# Recognition of an Asp23/Gls24 family protein by an antibody Fv

The target is a Streptomyces envelope stress response protein of the Asp23/Gls24 family, or possibly one domain of it. Its site comprises the end of one helix, the loop that follows and a neighbouring helix, and mixes nonpolar side chains with charged ones.

Target sequence: MSTDVTERPPVRERGATTVADRVVAKISAQAAKEALGGVPEGGHRPHASVVVHRDAARISVSLELDYPTDVGRRCGAVRARVRGRVEELVGMEVHEVAVHVERLHSPRTAPAARKGRLA

Starting Fv: VH: QVQLVQSGAEVKKPGASVKVSCKASGYTFILGAIHWVRQAPGQGLEWIGKIHSLNGKTHFNQKFEDRATLTVDRSTSTVYMELSSLRSEDTAVYYCAKSYYFALAYWGQGTTVTVSS VL: DIQMTQSPSSLSASVGDRVTITCRTSGNIDNKLAWYQQKPGKAPKLLIYNANTLADAVPSRFSGSGSGTDYTLTISSLQPEDFATYYCQHYDYKTYTFGGGTKVEIK

All complexes described here are computer models, and all binding outcomes are predicted from them rather than measured. Antibody residues are marked HC (heavy chain) or LC (light chain) and numbered sequentially along each chain; unmarked residues are the target's. Each variant is compared with its parent, the best design up to that point.

## HC G32→I, H52→D and F102→K

In the starting Fv, HC G32 forms a backbone hydrogen bond with L89, HC H52 rests on V90 and G91, and HC F102 lies against G84, E87 and E88, bonding to the last through its backbone.

The variant bearing these mutations is predicted to bind far worse than the parent and is discarded. No reliable complex emerges. Bulk in place of glycine or new charges in a close-fitting interface could be responsible, but their effects cannot be separated.

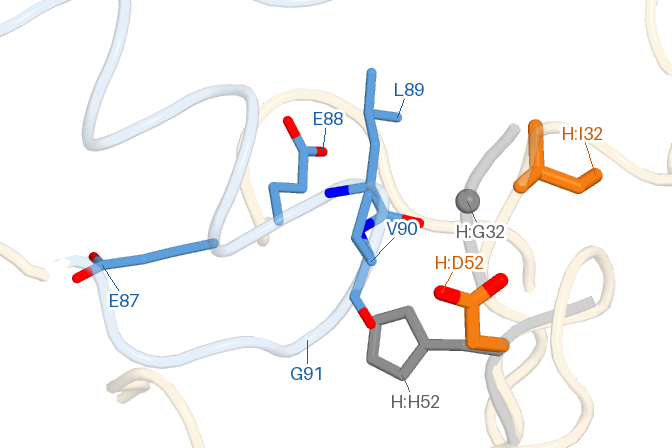
HC H52→D and G32→I overlaid on the parent's pose near E87 to G91, with old side chains gray, new ones orange and target residues blue. Here and below, any dashes link polar atoms that lie close in one sampled model; the text follows the consensus of the predictions, so the two can differ.

## HC L54→F and S99→P

HC L54 touches the nonpolar V23 and V90, while HC S99 hydrogen-bonds to E88.

In the presence of both mutations, predicted binding appears unaffected, and the parent stays. The phenylalanine reaches A20 as well, whereas proline, lacking a hydroxyl, only grazes E88. A gain may be offsetting a loss.

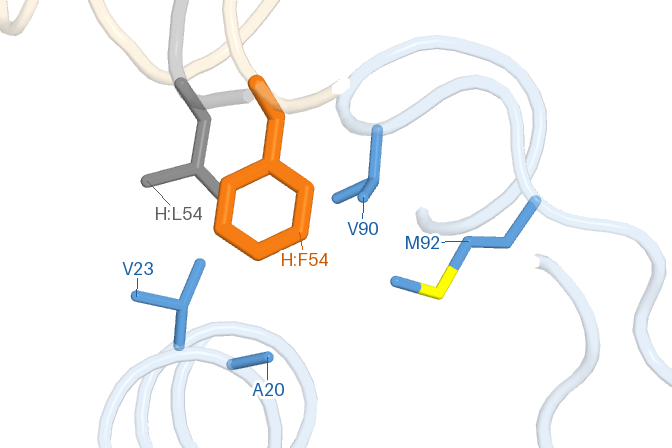
HC L54→F beside A20, V23, V90 and M92.

## HC L31→V, HC F102→I and LC Y93→D

HC L31 leans on I27, HC F102 covers G84, E87 and E88, and LC Y93 lies across E87, M92 and E93.

The computed effect on binding is strongly negative, and the variant is dropped. Its placement on the target is uncertain. All the replacements are smaller, and the aspartate could be repelled by E87 and E93, though no single cause is established.

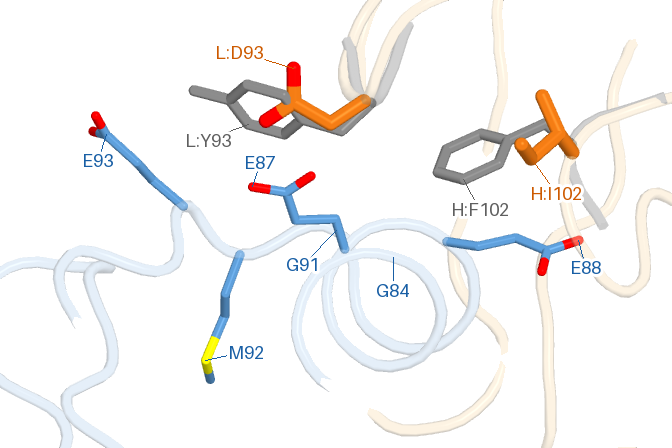
HC F102→I and LC Y93→D overlaid on the parent's pose near G84, E87, E88, M92 and E93.

## HC L54→I and Y101→T

HC L54 contacts V23 and V90. HC Y101 hydrogen-bonds to E34, packs against R81 and R85, and bonds to E88 through its backbone.

This mutant shows diminished binding in the model and is set aside. The Fv shifts, with isoleucine still on V23 and V90 and threonine keeping only the backbone bond. Both residues branch close to the main chain, which may make either an awkward fit.

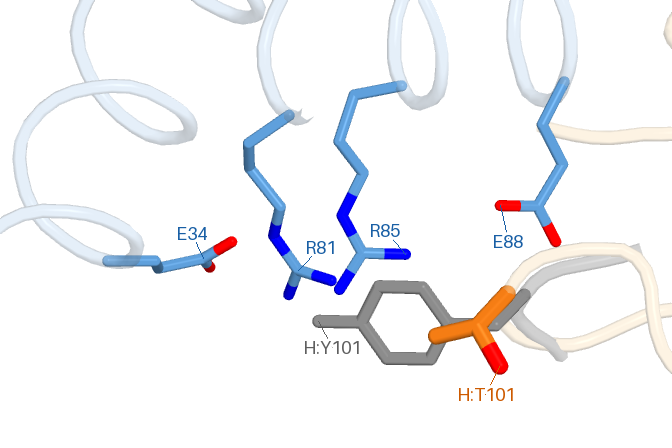
HC Y101→T with E34, R81, R85 and E88.

## HC K57→E, HC Y101→R and LC Y93→L

HC K57 touches G91, HC Y101 spans E34, R81, R85 and E88, and LC Y93 meets E87, M92 and E93.

The variant is expected to bind much more weakly than the parent, which is retained. No dependable pose is found. Arginine near R81 and R85 could be repelled, but the charge reversal and the loss of the LC ring are also candidates.

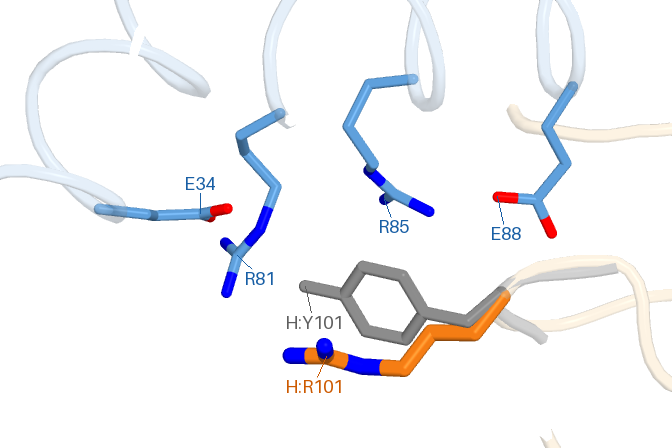
HC Y101→R overlaid on the parent's pose near E34, R81, R85 and E88.

## HC Y101→N

This mutation removes the ring that reaches E34, R81 and R85 from a residue whose backbone bonds to E88.

With asparagine present, modelled binding appears unchanged, and the parent stands. Only the backbone bond survives here, while HC L54 picks up A20. The tyrosine's side-chain contacts therefore seem dispensable, and their loss alone is unlikely to explain the threonine-containing variant.

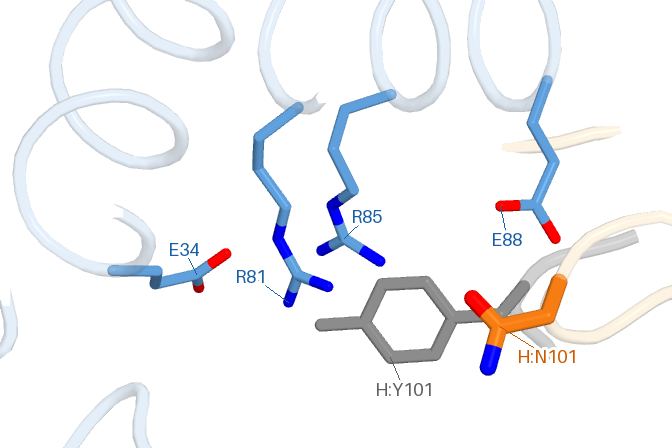
HC Y101→N with E34, R81, R85 and E88.

## HC S99→P

The serine that hydrogen-bonds to E88 is now replaced on its own.

The predicted effect on binding is neutral, and the mutation is not adopted. Proline makes only marginal contact with E88. The serine's bond appears expendable, perhaps because neighbouring backbone groups also hold that glutamate.

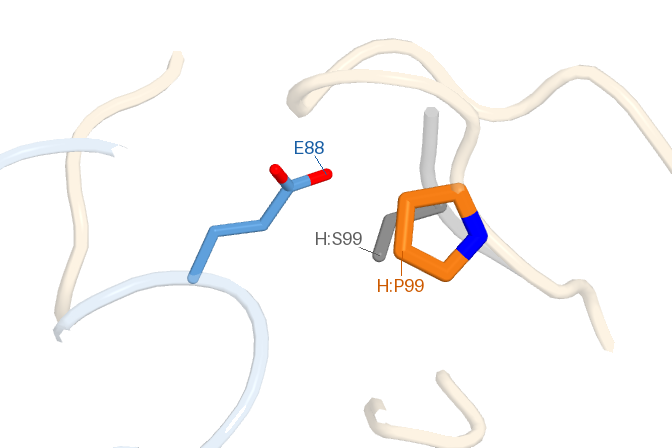
HC S99→P beside E88.

## HC L54→F

The leucine on V23 and V90 is likewise replaced on its own.

The mutant's computed binding is enhanced, and it becomes the parent. Phenylalanine keeps those contacts and adds A20, probably because its broad ring covers more of the nonpolar patch. The contacts do not explain why no gain shows alongside HC S99→P, which is neutral by itself.

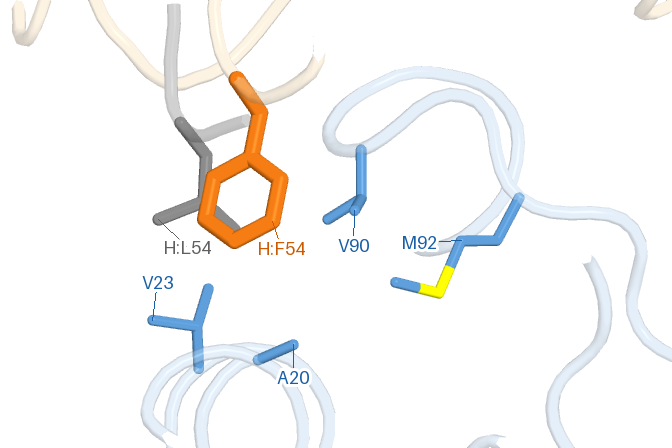
HC L54→F among A20, V23, V90 and M92.

## HC G32→A and F102→N

HC G32 has a backbone bond to L89. In this parent, HC F102 lies on G84 and E88 and bonds to E88 through its backbone.

The variant carrying both is predicted to bind better than the parent and replaces it. Alanine has no stable target contact, while asparagine hydrogen-bonds to the G84 backbone and still meets E88. HC L31 gains packing on I27 and a backbone bond to R85, and HC F54 reaches L89. A small amide may suit the exposed backbone at glycine, but the credit belongs to the pair.

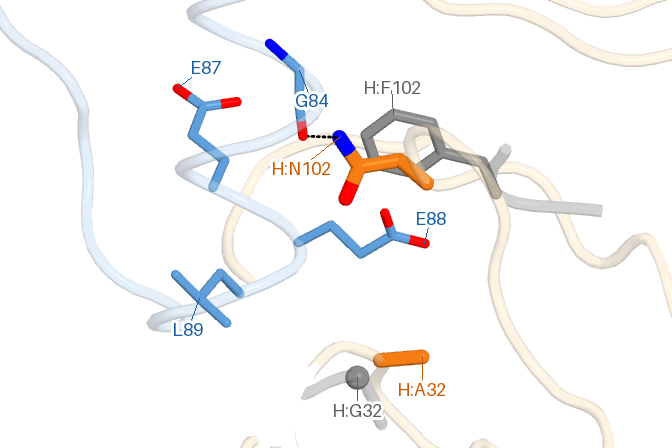
HC F102→N and G32→A with G84, E87, E88 and L89.

## LC Y93→F

The tyrosine lying across E87, M92 and E93 loses only its hydroxyl.

In the presence of phenylalanine, predicted binding appears greatly diminished, so tyrosine stays. The Fv moves, leaving the ring on E87, G91 and E93. HC H52 gains a bond to the G91 backbone and HC F54 trades L89 for M92, while HC L31 loses I27 and R85. The hydroxyl may suit these acidic surroundings, although the model shows no hydrogen bond from it.

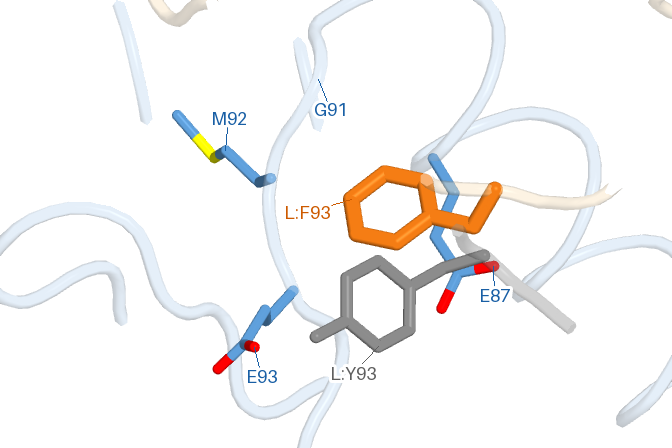
LC Y93→F with E87, G91, M92 and E93.

## HC S53→T, HC A105→G and LC K94→R

None of the original residues makes lasting contact with the target.

The modelled effect on binding is positive, and all three mutations pass into the new parent. The replacements also stay clear of the target, but HC F54 now extends to V24. An indirect adjustment of the loops is plausible, with no way to assign it to one mutation.

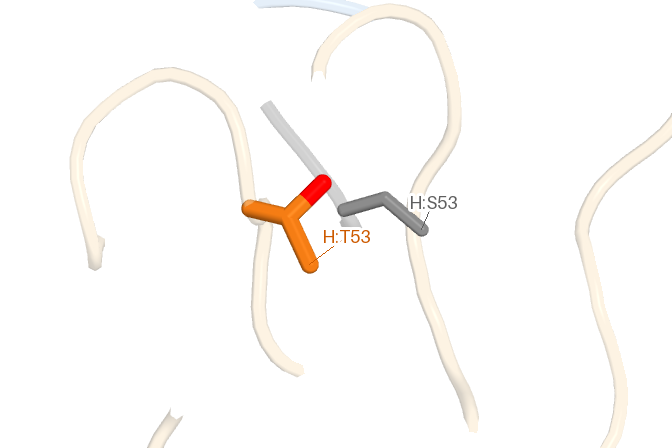
HC S53→T, with no target residue near enough to be drawn.

## HC H52→F, F54→V and G56→E

HC H52 now hydrogen-bonds to the E88 backbone and packs against E88, V90 and G91. HC F54 covers A20, V23, V24, L89 and V90, while HC G56 has no steady partner.

The mutant's predicted binding is sharply diminished, and it is rejected. The model settles on no trustworthy pose. Phenylalanine cannot reproduce the histidine's bond, valine offers less nonpolar surface, and replacing glycine may strain the loop; any of these could contribute.

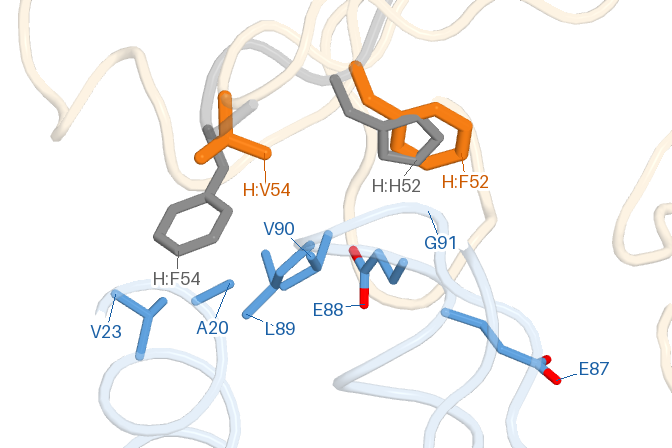
HC H52→F and F54→V with A20, V23 and E87 to G91.

## LC Y93→S

This mutation keeps a hydroxyl but removes the ring that contacts E87, M92 and E93.

The serine variant is expected to bind far worse than the parent and goes no further. Serine makes no steady contact, and the Fv shifts: HC F54 exchanges V24 and L89 for M92, and HC N55 stops packing on V90. Together with the phenylalanine result, this suggests that both ring and hydroxyl matter.

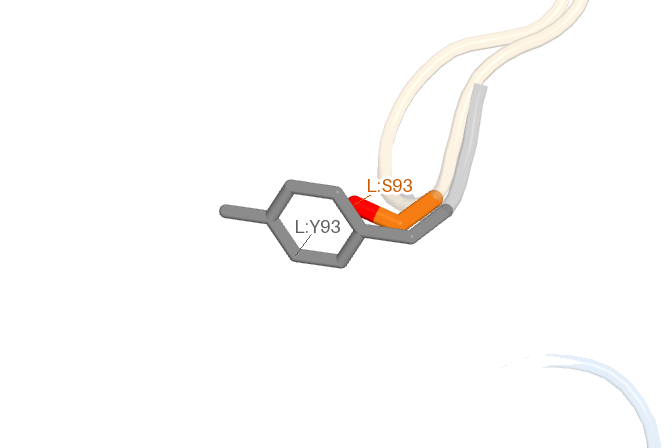
LC Y93→S, with the parent overlaid on the variant's pose and no target residue near enough to be drawn.

## HC H52→Y, HC N102→M and LC N31→G

HC H52 bonds to the E88 backbone and touches V90 and G91. HC N102 bonds to the G84 backbone and to E88, whereas LC N31 has no regular contact.

With these mutations, computed binding appears much reduced, and the parent is kept. Tyrosine lies on L89, V90 and G91 without the histidine's bond, and methionine holds E88 but loses G84. The Fv shifts, again moving HC F54 from V24 and L89 to M92. Losing side-chain bonds to the target backbone is a plausible cause.

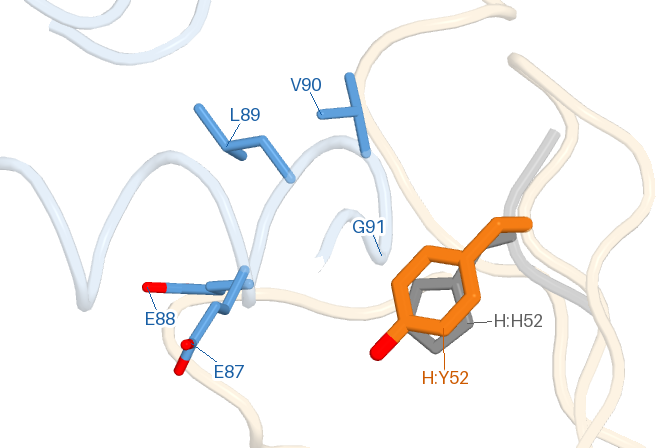
HC H52→Y near E87 to G91, with the parent overlaid on the variant's pose.

## HC F54→Q, HC Y100→D and LC Y93→V

HC F54 covers the nonpolar patch, HC Y100 bonds to E88 through its backbone, and LC Y93 contacts E87, M92 and E93.

The predicted effect is strongly negative, and the parent remains. Glutamine only brushes V23, L89 and V90, aspartate keeps the backbone bond, and valine adds G91 to the tyrosine's partners. LC R94 gains a salt bridge to E93, but HC N55 loses its packing on V90 and HC H59 its bond to G91. The new salt bridge apparently cannot offset the losses, among which the uncovered nonpolar patch is a likely contributor.

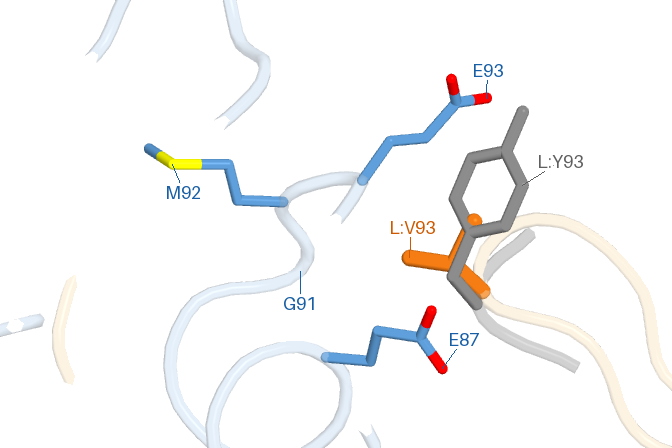
LC Y93→V with E87, G91, M92 and E93.

## HC I30→L, HC H52→S and LC Y93→F

HC I30 grazes L89, HC H52 engages E88, V90 and G91, and LC Y93 lies on E87, M92 and E93.

This mutant's modelled binding is greatly diminished, and it is not retained. Leucine has no stable contact, and serine scarcely reaches V90 and G91, losing the E88 bond. Phenylalanine keeps the tyrosine's partners and adds G91, yet it is unfavorable alone in an earlier parent, so the serine need not be the cause.

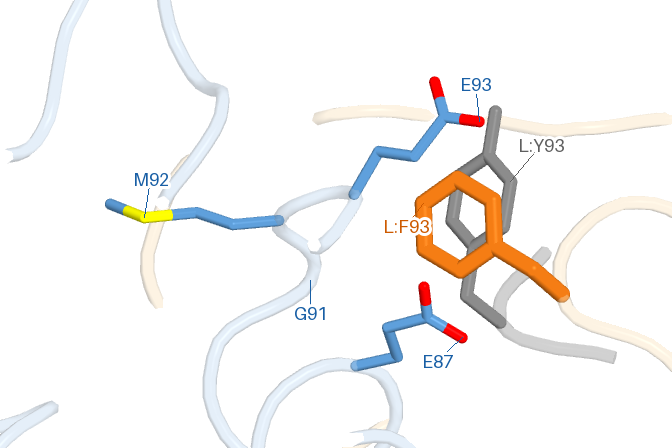
LC Y93→F beside E87, G91, M92 and E93.

## The resulting Fv and what the target favors

The best design carries HC G32→A, S53→T, L54→F, F102→N and A105→G, with LC K94→R. Its interface is modelled with confidence, and it is predicted to bind far better than the starting Fv.

Final Fv: VH: QVQLVQSGAEVKKPGASVKVSCKASGYTFILAAIHWVRQAPGQGLEWIGKIHTFNGKTHFNQKFEDRATLTVDRSTSTVYMELSSLRSEDTAVYYCAKSYYNALGYWGQGTTVTVSS VL: DIQMTQSPSSLSASVGDRVTITCRTSGNIDNKLAWYQQKPGKAPKLLIYNANTLADAVPSRFSGSGSGTDYTLTISSLQPEDFATYYCQHYDYRTYTFGGGTKVEIK

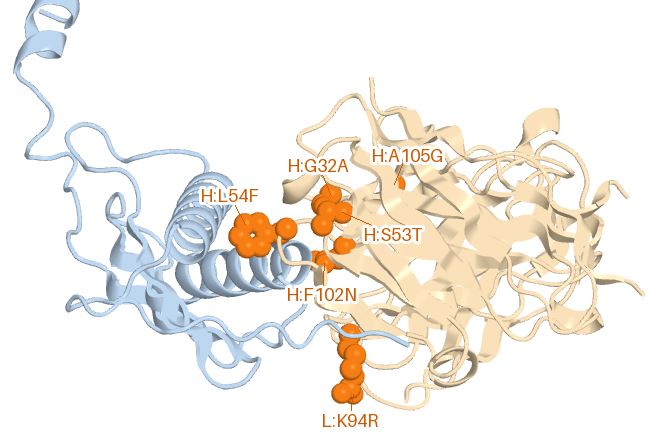
The final complex, with the target pale blue, the Fv pale orange and side chains that differ from the start as orange spheres.

The predictions favor a large nonpolar ring at HC 54, covering A20, V23, V24, L89 and V90, and tyrosine at LC 93, across E87, M92 and E93. Mutations at these positions have been examined singly, making them the firmest lessons.

Between these rings, the favored design grips the helix end with hydrogen bonds. HC H52, N55, H59 and N102 bond to the backbone of E88, V90, G91 and G84, respectively, and HC K57 forms a salt bridge with D55. Histidine at HC 52 and asparagine at HC 102 appear well suited, though both are tested only alongside other mutations. E88 is held by HC S99 and the backbone of HC 100 to 102, and the starting Fv tolerates proline at HC 99 or asparagine at HC 101.

The predictions argue against replacing LC Y93, even with phenylalanine, and more tentatively against small or polar residues at HC 54 or giving up the side-chain bonds at HC 52 and 102. Conservative mutations outside the contact surface remain worth exploring.